A binder for the VOC domain-containing protein from Amycolatopsis faces a chemically mixed surface. The site is built from β-strands and their adjoining loops, where aromatic rings lie among acidic, basic and histidine side chains. Covering a ring releases water, which is generally favorable, but covering a charge or a polar group costs hydration that a new partner must repay. The problem is to satisfy both kinds of group from one small scaffold.

The target sequence, which may be a single domain of the protein, is: MTIEAVYLETHNWGKTAQFFQALGFELDFATDHNSGLLRNGDGPYVFVAEVPESRPTGMKIVLKGKEVTPDVEVVSPFEDTHFGTREMTVRDPDGREWILQAGS

The starting design, a helical minibinder of 92 residues, is: GVDEIVDFWLDFTEKLLKQPVTLEQARTALRLAYMEAESLYGEDNPADSRLISDIYRDLEKLMVRHIEGGMSLEDARRALREILERNRRAAQ

Here is the predicted structure of the unmutated complex.
């Protein structure tokens, strides 16, 4: 399994986008919803999305690799998605959920 | 709501179509946008969550046709609008 992408929530889209650009990421595009897609070279995508200040910011990581039966807590087993991929959701020791995509 | 979800997918996908990406990169970008759409509109709203998912499925197929199938940008943009209108009608 490798890190395929990161979904990152923020309370300030503009400042967070500037933070990543200062670290050498390029902004592929920004949406009309205070969000955008960033990447550094051939690295994973980072999608930054603004959420209301009343809501705690979170982060989700998309992993990709061969379909396995891991020795971890399974929230949902590998299933076909509407999109022609197979995904599983697992839970880490702190209760975070991770999305595992079976690659082609 | 329906209108906000359709506008979200239109905005994101028109911008994605302008990017020189591989099919796998486009699939990843759409998956990330799906997470944002669910966060904005899909929490505690099963009908909106289903609409988000149905559009996402159709857009993934559009990316295959555009990137691997050689569909022109102008045809892909037209197909995008047809996908969104069809899903809007189905949701009402």
């Amino acid at each position: 399994m490798t890190i395929e992408a990161v979904y990152l929530e923020t309370h300030n889209w503009g400042k967070t986008a500037q933070f990543f650009q200062a670290l050498g990421f390029e902004l592929d595009f920004a949406t009309d919803h205070n969000s955008g897609l960033l990447r550094n070279g051939d690295g994973p995508y980072v999608f930054v999305a603004e959420v209301p200040e009343s809501r705690p910011t979170g982060m989700k990581i998309v992993l990709k690799g061969k379909e396995v039966t891991p020795d971890v807590e399974v929230v949902s087993p590998f299933e076909d998605t509407h999109f022609g991929t197979r995904e599983m959701t697992v839970r880490d020791p702190d209760g975070r959920e991770w999305i595992l995509q079976a690659g082609s | 709501g329906v209108d906000e979800i359709v506008d979200f997918w239109l905005d994101f996908t028109e911008k994605l179509l302008k990017q020189p990406v591989t099919l796998e990169q486009a699939r990843t970008a759409l998956r990330l946008a799906y997470m944002e759409a669910e966060s904005l509109y899909g929490e505690d709203n099963p009908a909106d969550s289903r609409l988000i998912s149905d559009i996402y499925r159709d857009l993934e197929k559009l990316m295959v046709r555009h990137i691997e199938g050689g569909m022109s940008l102008e045809d892909a943009r037209r197909a995008l609008r047809e996908i969104l209108e069809r899903n809007r009608r189905a949701a009402q």

All structures and binding outcomes described here are computational predictions, not experimental measurements.

In the starting model, the binder's first helix lies along the target stretch from Phe29 to His33. Its second helix crosses the strands bearing target Tyr7, Tyr45 and Phe47, and its third meets the target loop containing His82 and Phe83. Each variant carries one mutation and is compared with the parent, the best design up to that point.

The mutation Q19L falls in the loop after the binder's first helix, where Gln19 rests against target Asp28 and Phe29 and hydrogen-bonds to the Asp28 backbone. The variant is expected to be a weaker binder and is set aside. Leucine touches the same residues but cannot form the hydrogen bond, which suggests that the amide contributes something that packing alone does not replace.

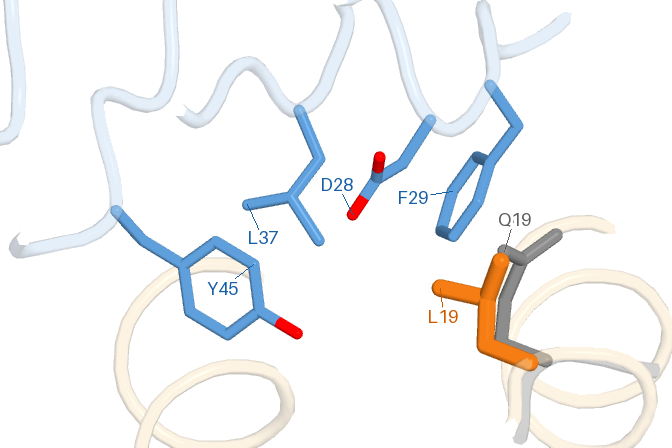
Q19L is shown with the old side chain in gray, the new one in orange, and target Asp28, Phe29, Leu37 and Tyr45 in blue. Only one of the repeated predictions is pictured each time, with dashes for its possible hydrogen bonds; only those that persist from model to model count as bonds in the text.

In the second helix, L32R replaces a leucine that sits on target Ala5, Tyr7 and Phe47. The calculation strongly disfavors it, and the parent stays. No reliable bound arrangement emerges, so new contacts cannot be assigned. A likely difficulty is that a long, charged side chain would have to shed water to occupy this largely nonpolar patch.

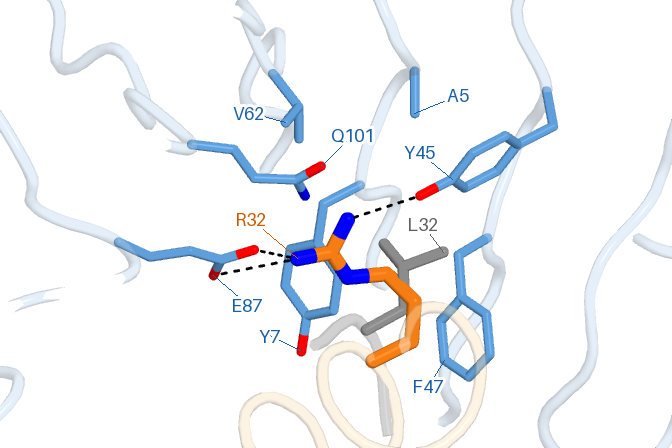
L32R is shown among target residues including Ala5, Tyr7, Tyr45 and Phe47.

E24D shortens an acidic side chain in the same helix, where binder Glu24 forms a salt bridge with target Lys64. The mutation is predicted to be harmless, though it brings no gain and is not kept. Aspartate makes no persistent contact with the target. The bridge therefore seems to be worth little, as is common when water competes for both charges.

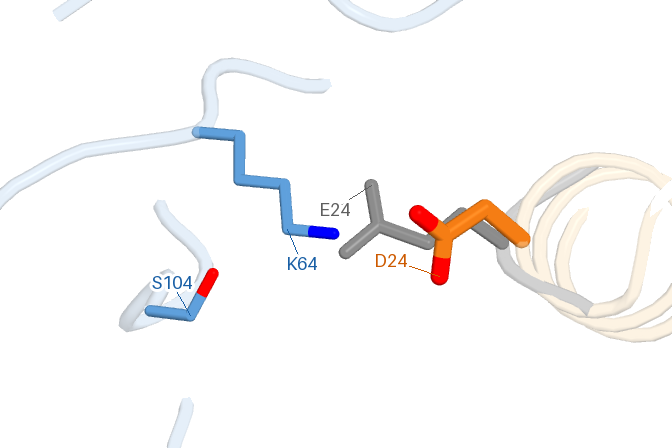
E24D is shown with target Lys64 and Ser104.

Binder Phe12, in the first helix, lies against the rings of target Phe29 and Phe47, and F12Q exchanges it for a polar amide. This variant is expected to be a much weaker binder and is dropped. The model cannot place it on the target with confidence. Glutamine plausibly gives up the aromatic contacts without establishing a useful interaction in their place.

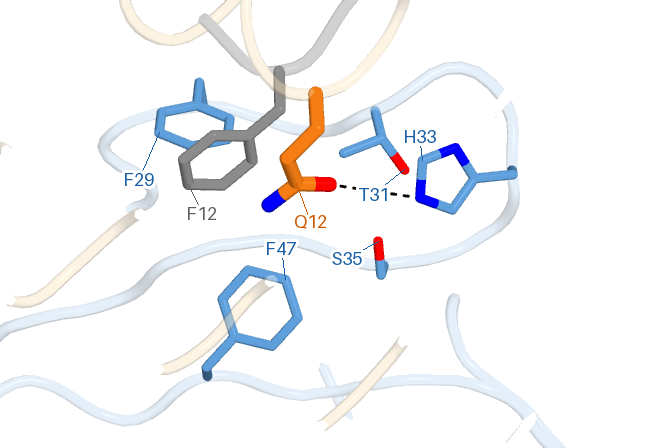
F12Q appears beside target Phe29, Thr31, His33, Ser35 and Phe47.

One helical turn along, L16V changes the binder leucine that leans on target Phe29. It is predicted to be very harmful, so leucine remains. Valine still touches Phe29, and contacts even appear elsewhere, including binder Lys15 with target Ala30 and binder Tyr34 with target Phe83. These contacts do not explain the loss. A shorter side chain that branches at its β-carbon may cover the ring less well, and it is generally less suited to a helix.

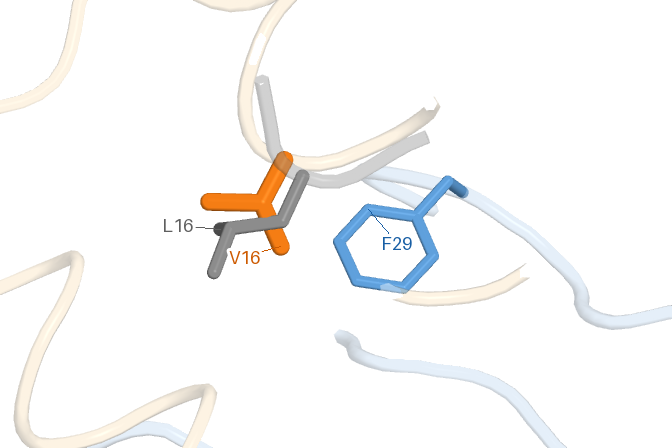
L16V is shown next to target Phe29.

R77Q removes a charge from the binder's fourth helix, at a position with no lasting target contact. Predicted binding is essentially unchanged, and the parent is retained. Glutamine likewise stays clear of the target. A contact between binder Arg57 and target His82 disappears without evident cost.

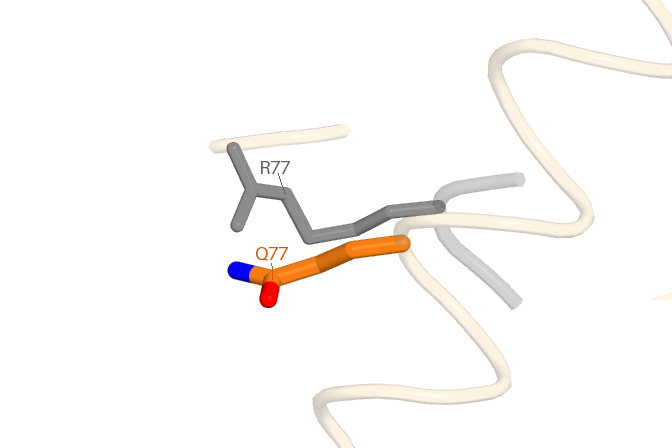
R77Q is shown with no target residue near enough to be drawn.

L16N puts a small polar side chain in place of the binder leucine on target Phe29. The calculation disfavors it by a wide margin, and it is discarded. Asparagine only grazes the ring. Binder Gln19 loses its hydrogen bond to target Asp28, and binder Gln25 and Thr28 leave target Tyr45, while new contacts form with target Phe83 and Glu9. The pattern suggests that good nonpolar coverage of Phe29 helps seat the neighboring part of the interface.

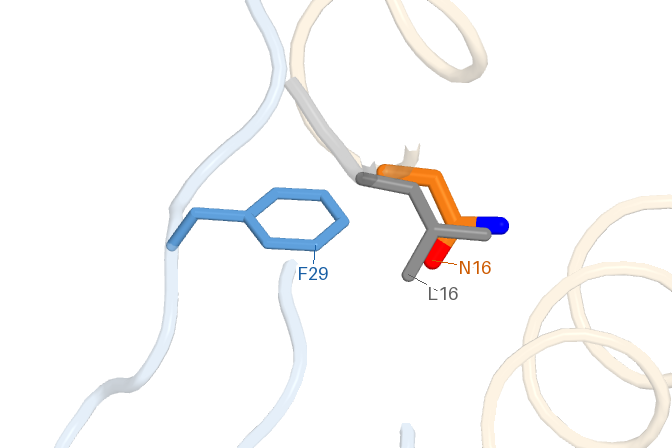
L16N is shown with target Phe29.

M35W introduces an indole ring in the second helix, where binder Met35 lies among target Tyr7, Lys60 and Ile99. The expected result is a weaker binder, and methionine stays. Tryptophan keeps these partners and adds target Val62, but binder Thr28 loses its contact with target Tyr45. The rigid ring may nudge the helix in a way that flexible methionine does not.

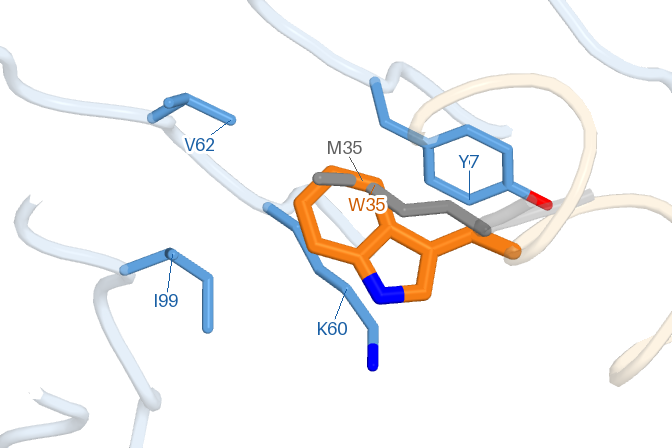
M35W is shown amid target Tyr7, Lys60, Val62 and Ile99.

F12T replaces the binder ring that touches target Phe29 and Phe47 with a small hydroxyl-bearing side chain. The mutation is predicted to be harmless, roughly matching the parent without displacing it. Threonine rests on target Thr31 and hydrogen-bonds to target His33. Binder Asp11 gains a hydrogen bond to the His33 backbone and binder Gln25 gains one to target Tyr45, while binder Lys15 loses its bond to the target Ala30 backbone. A rearranged polar network apparently compensates for the missing ring.

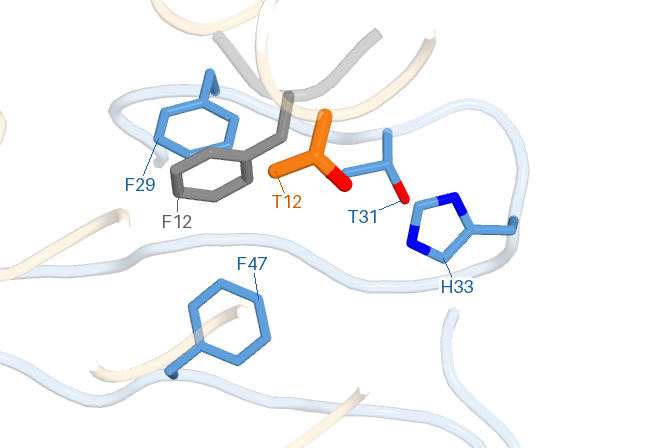
F12T appears with target Phe29, Thr31, His33 and Phe47.

L16I exchanges the binder leucine beside target Phe29 for its isomer. The variant is expected to be a far weaker binder and is not pursued. The calculation finds no dependable pose for it. Because size and hydrophobicity hardly change, the likely cause is shape: isoleucine, like valine, branches next to the backbone.

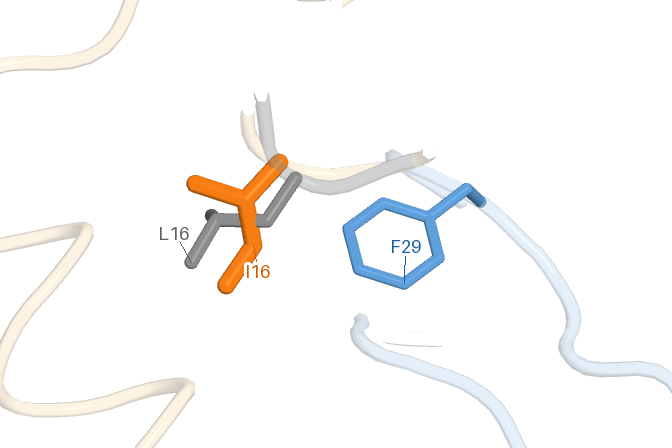
The L16I variant is overlaid on the parent's pose, with target Phe29 drawn.

With F12M, a flexible thioether takes the place of the binder ring on target Phe29 and Phe47. This is predicted to be very harmful, and the parent stands. The bound position is too uncertain for contacts to be read. Given the threonine result, hydrophobicity seems a poor guide here, and methionine may supply neither a flat aromatic face nor a well-placed hydrogen bond.

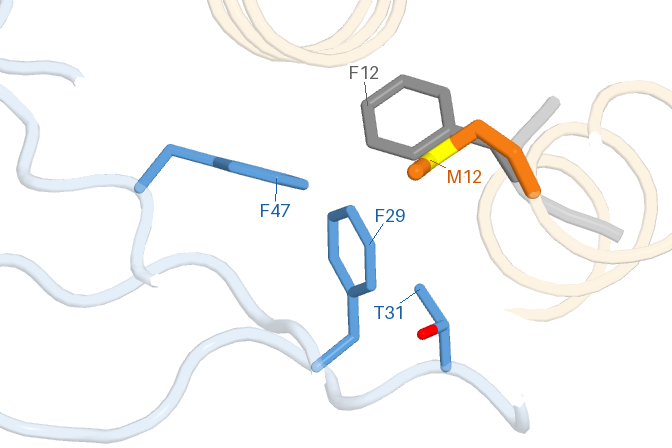
F12M is shown near target Phe29, Thr31 and Phe47.

F12V substitutes a small branched hydrocarbon for the same partner of target Phe29 and Phe47. It is heavily disfavored by the calculation and is left behind. Valine scarcely reaches target Thr31, and binder Lys15 loses its bond to the target Ala30 backbone, although binder Asp11 and Ser39 gain hydrogen bonds to target His33 and Glu9, respectively. Valine and threonine are nearly alike in shape, so their contrast points to the hydroxyl as the probable reason threonine is tolerated.

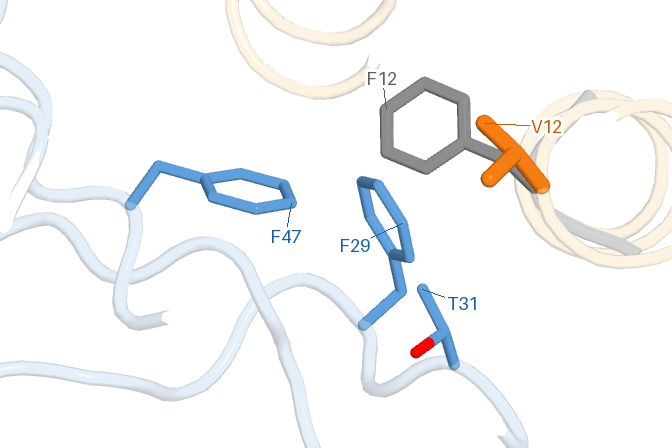
F12V is shown alongside target Phe29, Thr31 and Phe47.

E36R reverses a charge in the second helix, where binder Glu36 hydrogen-bonds to target Ser35 and lies over target Phe47 and Ala49. The variant is expected to be a stronger binder and becomes the parent. Arginine preserves that packing and hydrogen-bonds to the target backbone at His33 and Glu50. Elsewhere, target Tyr45 trades binder Gln25 for Leu32, binder Tyr34 meets target Phe83, and binder Phe12 leaves target Phe47. The gain plausibly comes from a side chain whose stem covers nonpolar surface while its tip donates hydrogen bonds to backbone carbonyls.

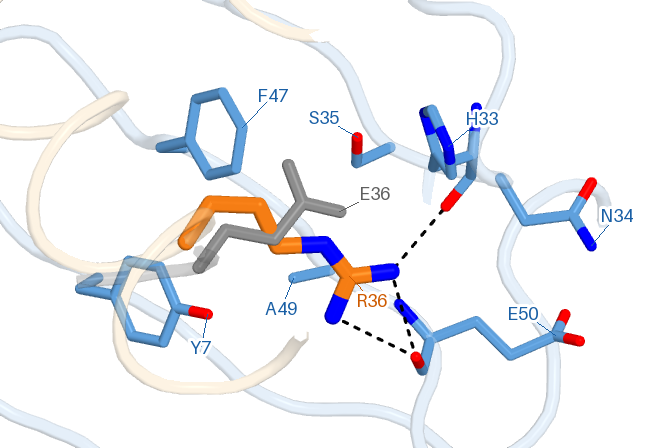
E36R is shown among target residues including His33, Ser35, Phe47, Ala49 and Glu50.

In this parent, binder Leu32 touches target Ala5, Tyr7, Tyr45 and Phe47, and L32F enlarges it. The mutation is predicted to be severely harmful and is rejected. Phenylalanine exchanges the Tyr45 contact for one with target Val6. Some contacts form elsewhere, but binder Met35 leaves target Ile99, and binder Ser53 loses its hold on target His82 and Phe83. The ring may be too bulky to fit without shifting the helices.

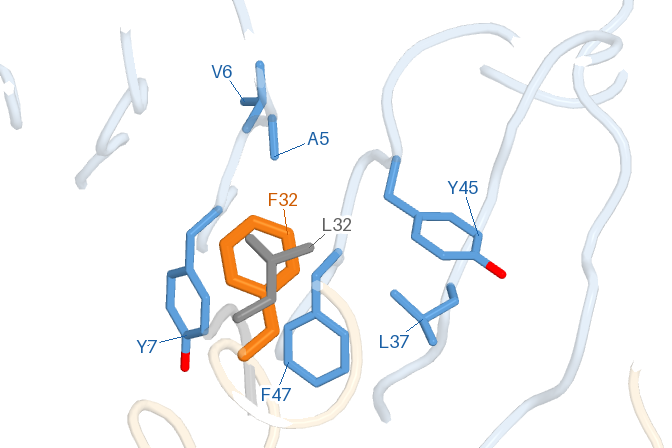
L32F appears with target Ala5, Val6, Tyr7, Leu37, Tyr45 and Phe47.

L16F makes the same substitution at the binder leucine that contacts target Phe29. The calculation disfavors it, and the parent is unchanged. The new ring keeps Phe29 and reaches target Leu37, while binder Phe12 loses Leu37 and regains target Phe47. Binder Ser53 again parts from target His82 and Phe83. The penalty is milder than those of the other replacements here, albeit against a different parent, perhaps because phenylalanine shares leucine's nonpolar character and γ-branching but crowds its neighbors.

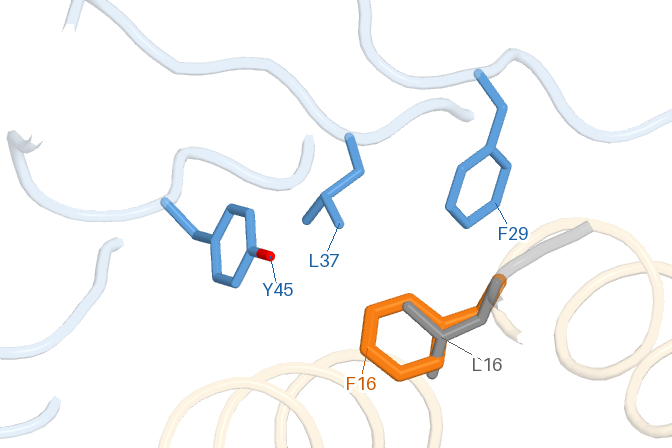
L16F is shown beside target Phe29, Leu37 and Tyr45.

L32A trims to a methyl group the binder side chain that covers target Ala5, Tyr7, Tyr45 and Phe47. A much weaker binder is expected, and leucine is kept. The model settles on no trustworthy complex. Alanine probably leaves the patch unfilled. Together with the arginine and phenylalanine results, this suggests a need for a nonpolar side chain of closely matched size.

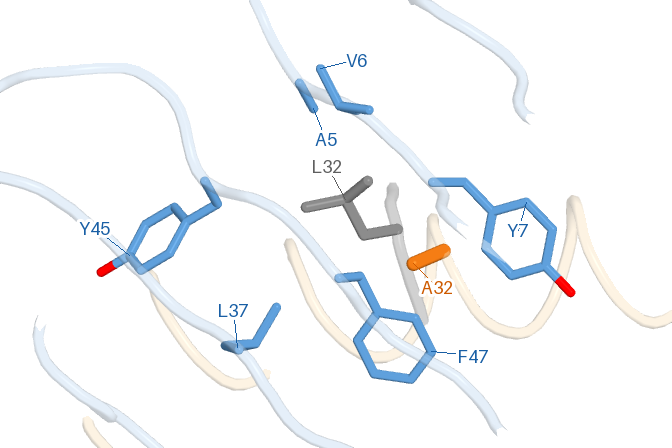
L32A is shown with target Ala5, Val6, Tyr7, Leu37, Tyr45 and Phe47.

In the third helix, Y56R replaces a binder tyrosine that rests on target Phe83. The mutation is predicted to be helpful and is carried forward. Arginine gives up the ring contact and forms a salt bridge with target Glu87. Binder Phe8 gains target Phe47 and binder Asp11 hydrogen-bonds to target His33, while the losses include the bond from binder Arg36 to the target Glu50 backbone. Charge pairing is the likeliest source of the gain, though these distant adjustments may contribute.

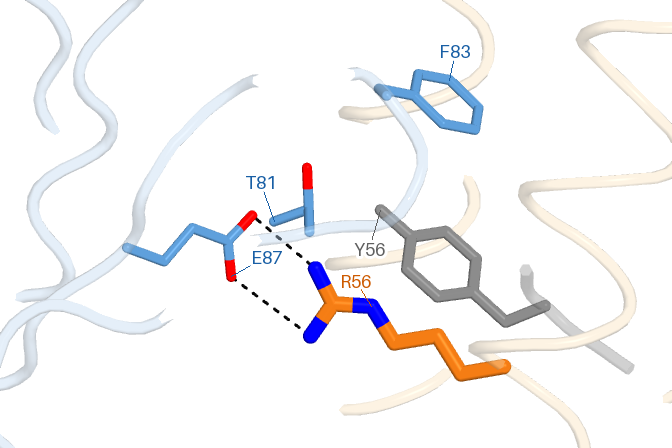
Y56R is shown with target Thr81, Phe83 and Glu87.

The best design overall combines E36R and Y56R. It is expected to be a far stronger binder than the starting design, and its interface is modelled with confidence. Its sequence is: GVDEIVDFWLDFTEKLLKQPVTLEQARTALRLAYMRAESLYGEDNPADSRLISDIRRDLEKLMVRHIEGGMSLEDARRALREILERNRRAAQ

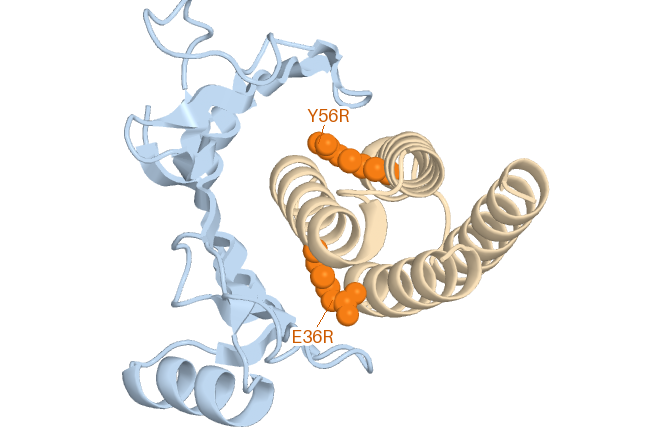
The whole final complex is shown with the target in pale blue, the binder in pale orange, and the side chains changed by E36R and Y56R as orange spheres.

For this target, the predictions favor a closely fitted nonpolar center with polar partners around it. Binder position 32 is best served by leucine, lying on target Ala5, Tyr7 and Phe47, and position 16 by leucine on target Phe29. Position 12 accepts phenylalanine against target Phe29 and Phe47 or, at least in the starting background, threonine bonded to target His33. Around this center, the calculation prefers arginine at binder position 36, reaching the target His33 backbone, and at position 56, joining binder Arg31 at target Glu87. It also prefers the hydrogen-bonding glutamine to leucine at position 19, and flexible methionine to tryptophan at position 35.

The binder substitutions that the predictions most strongly discourage are arginine, alanine or phenylalanine at position 32, β-branched residues or asparagine at position 16, and glutamine, methionine or valine at position 12. Positions 24 and 77 each tolerate the one change tried. At the central positions, even a conservative-looking replacement can carry a large predicted cost, whereas the computed gains come from long cationic side chains that reach the target's backbone and carboxylate oxygens.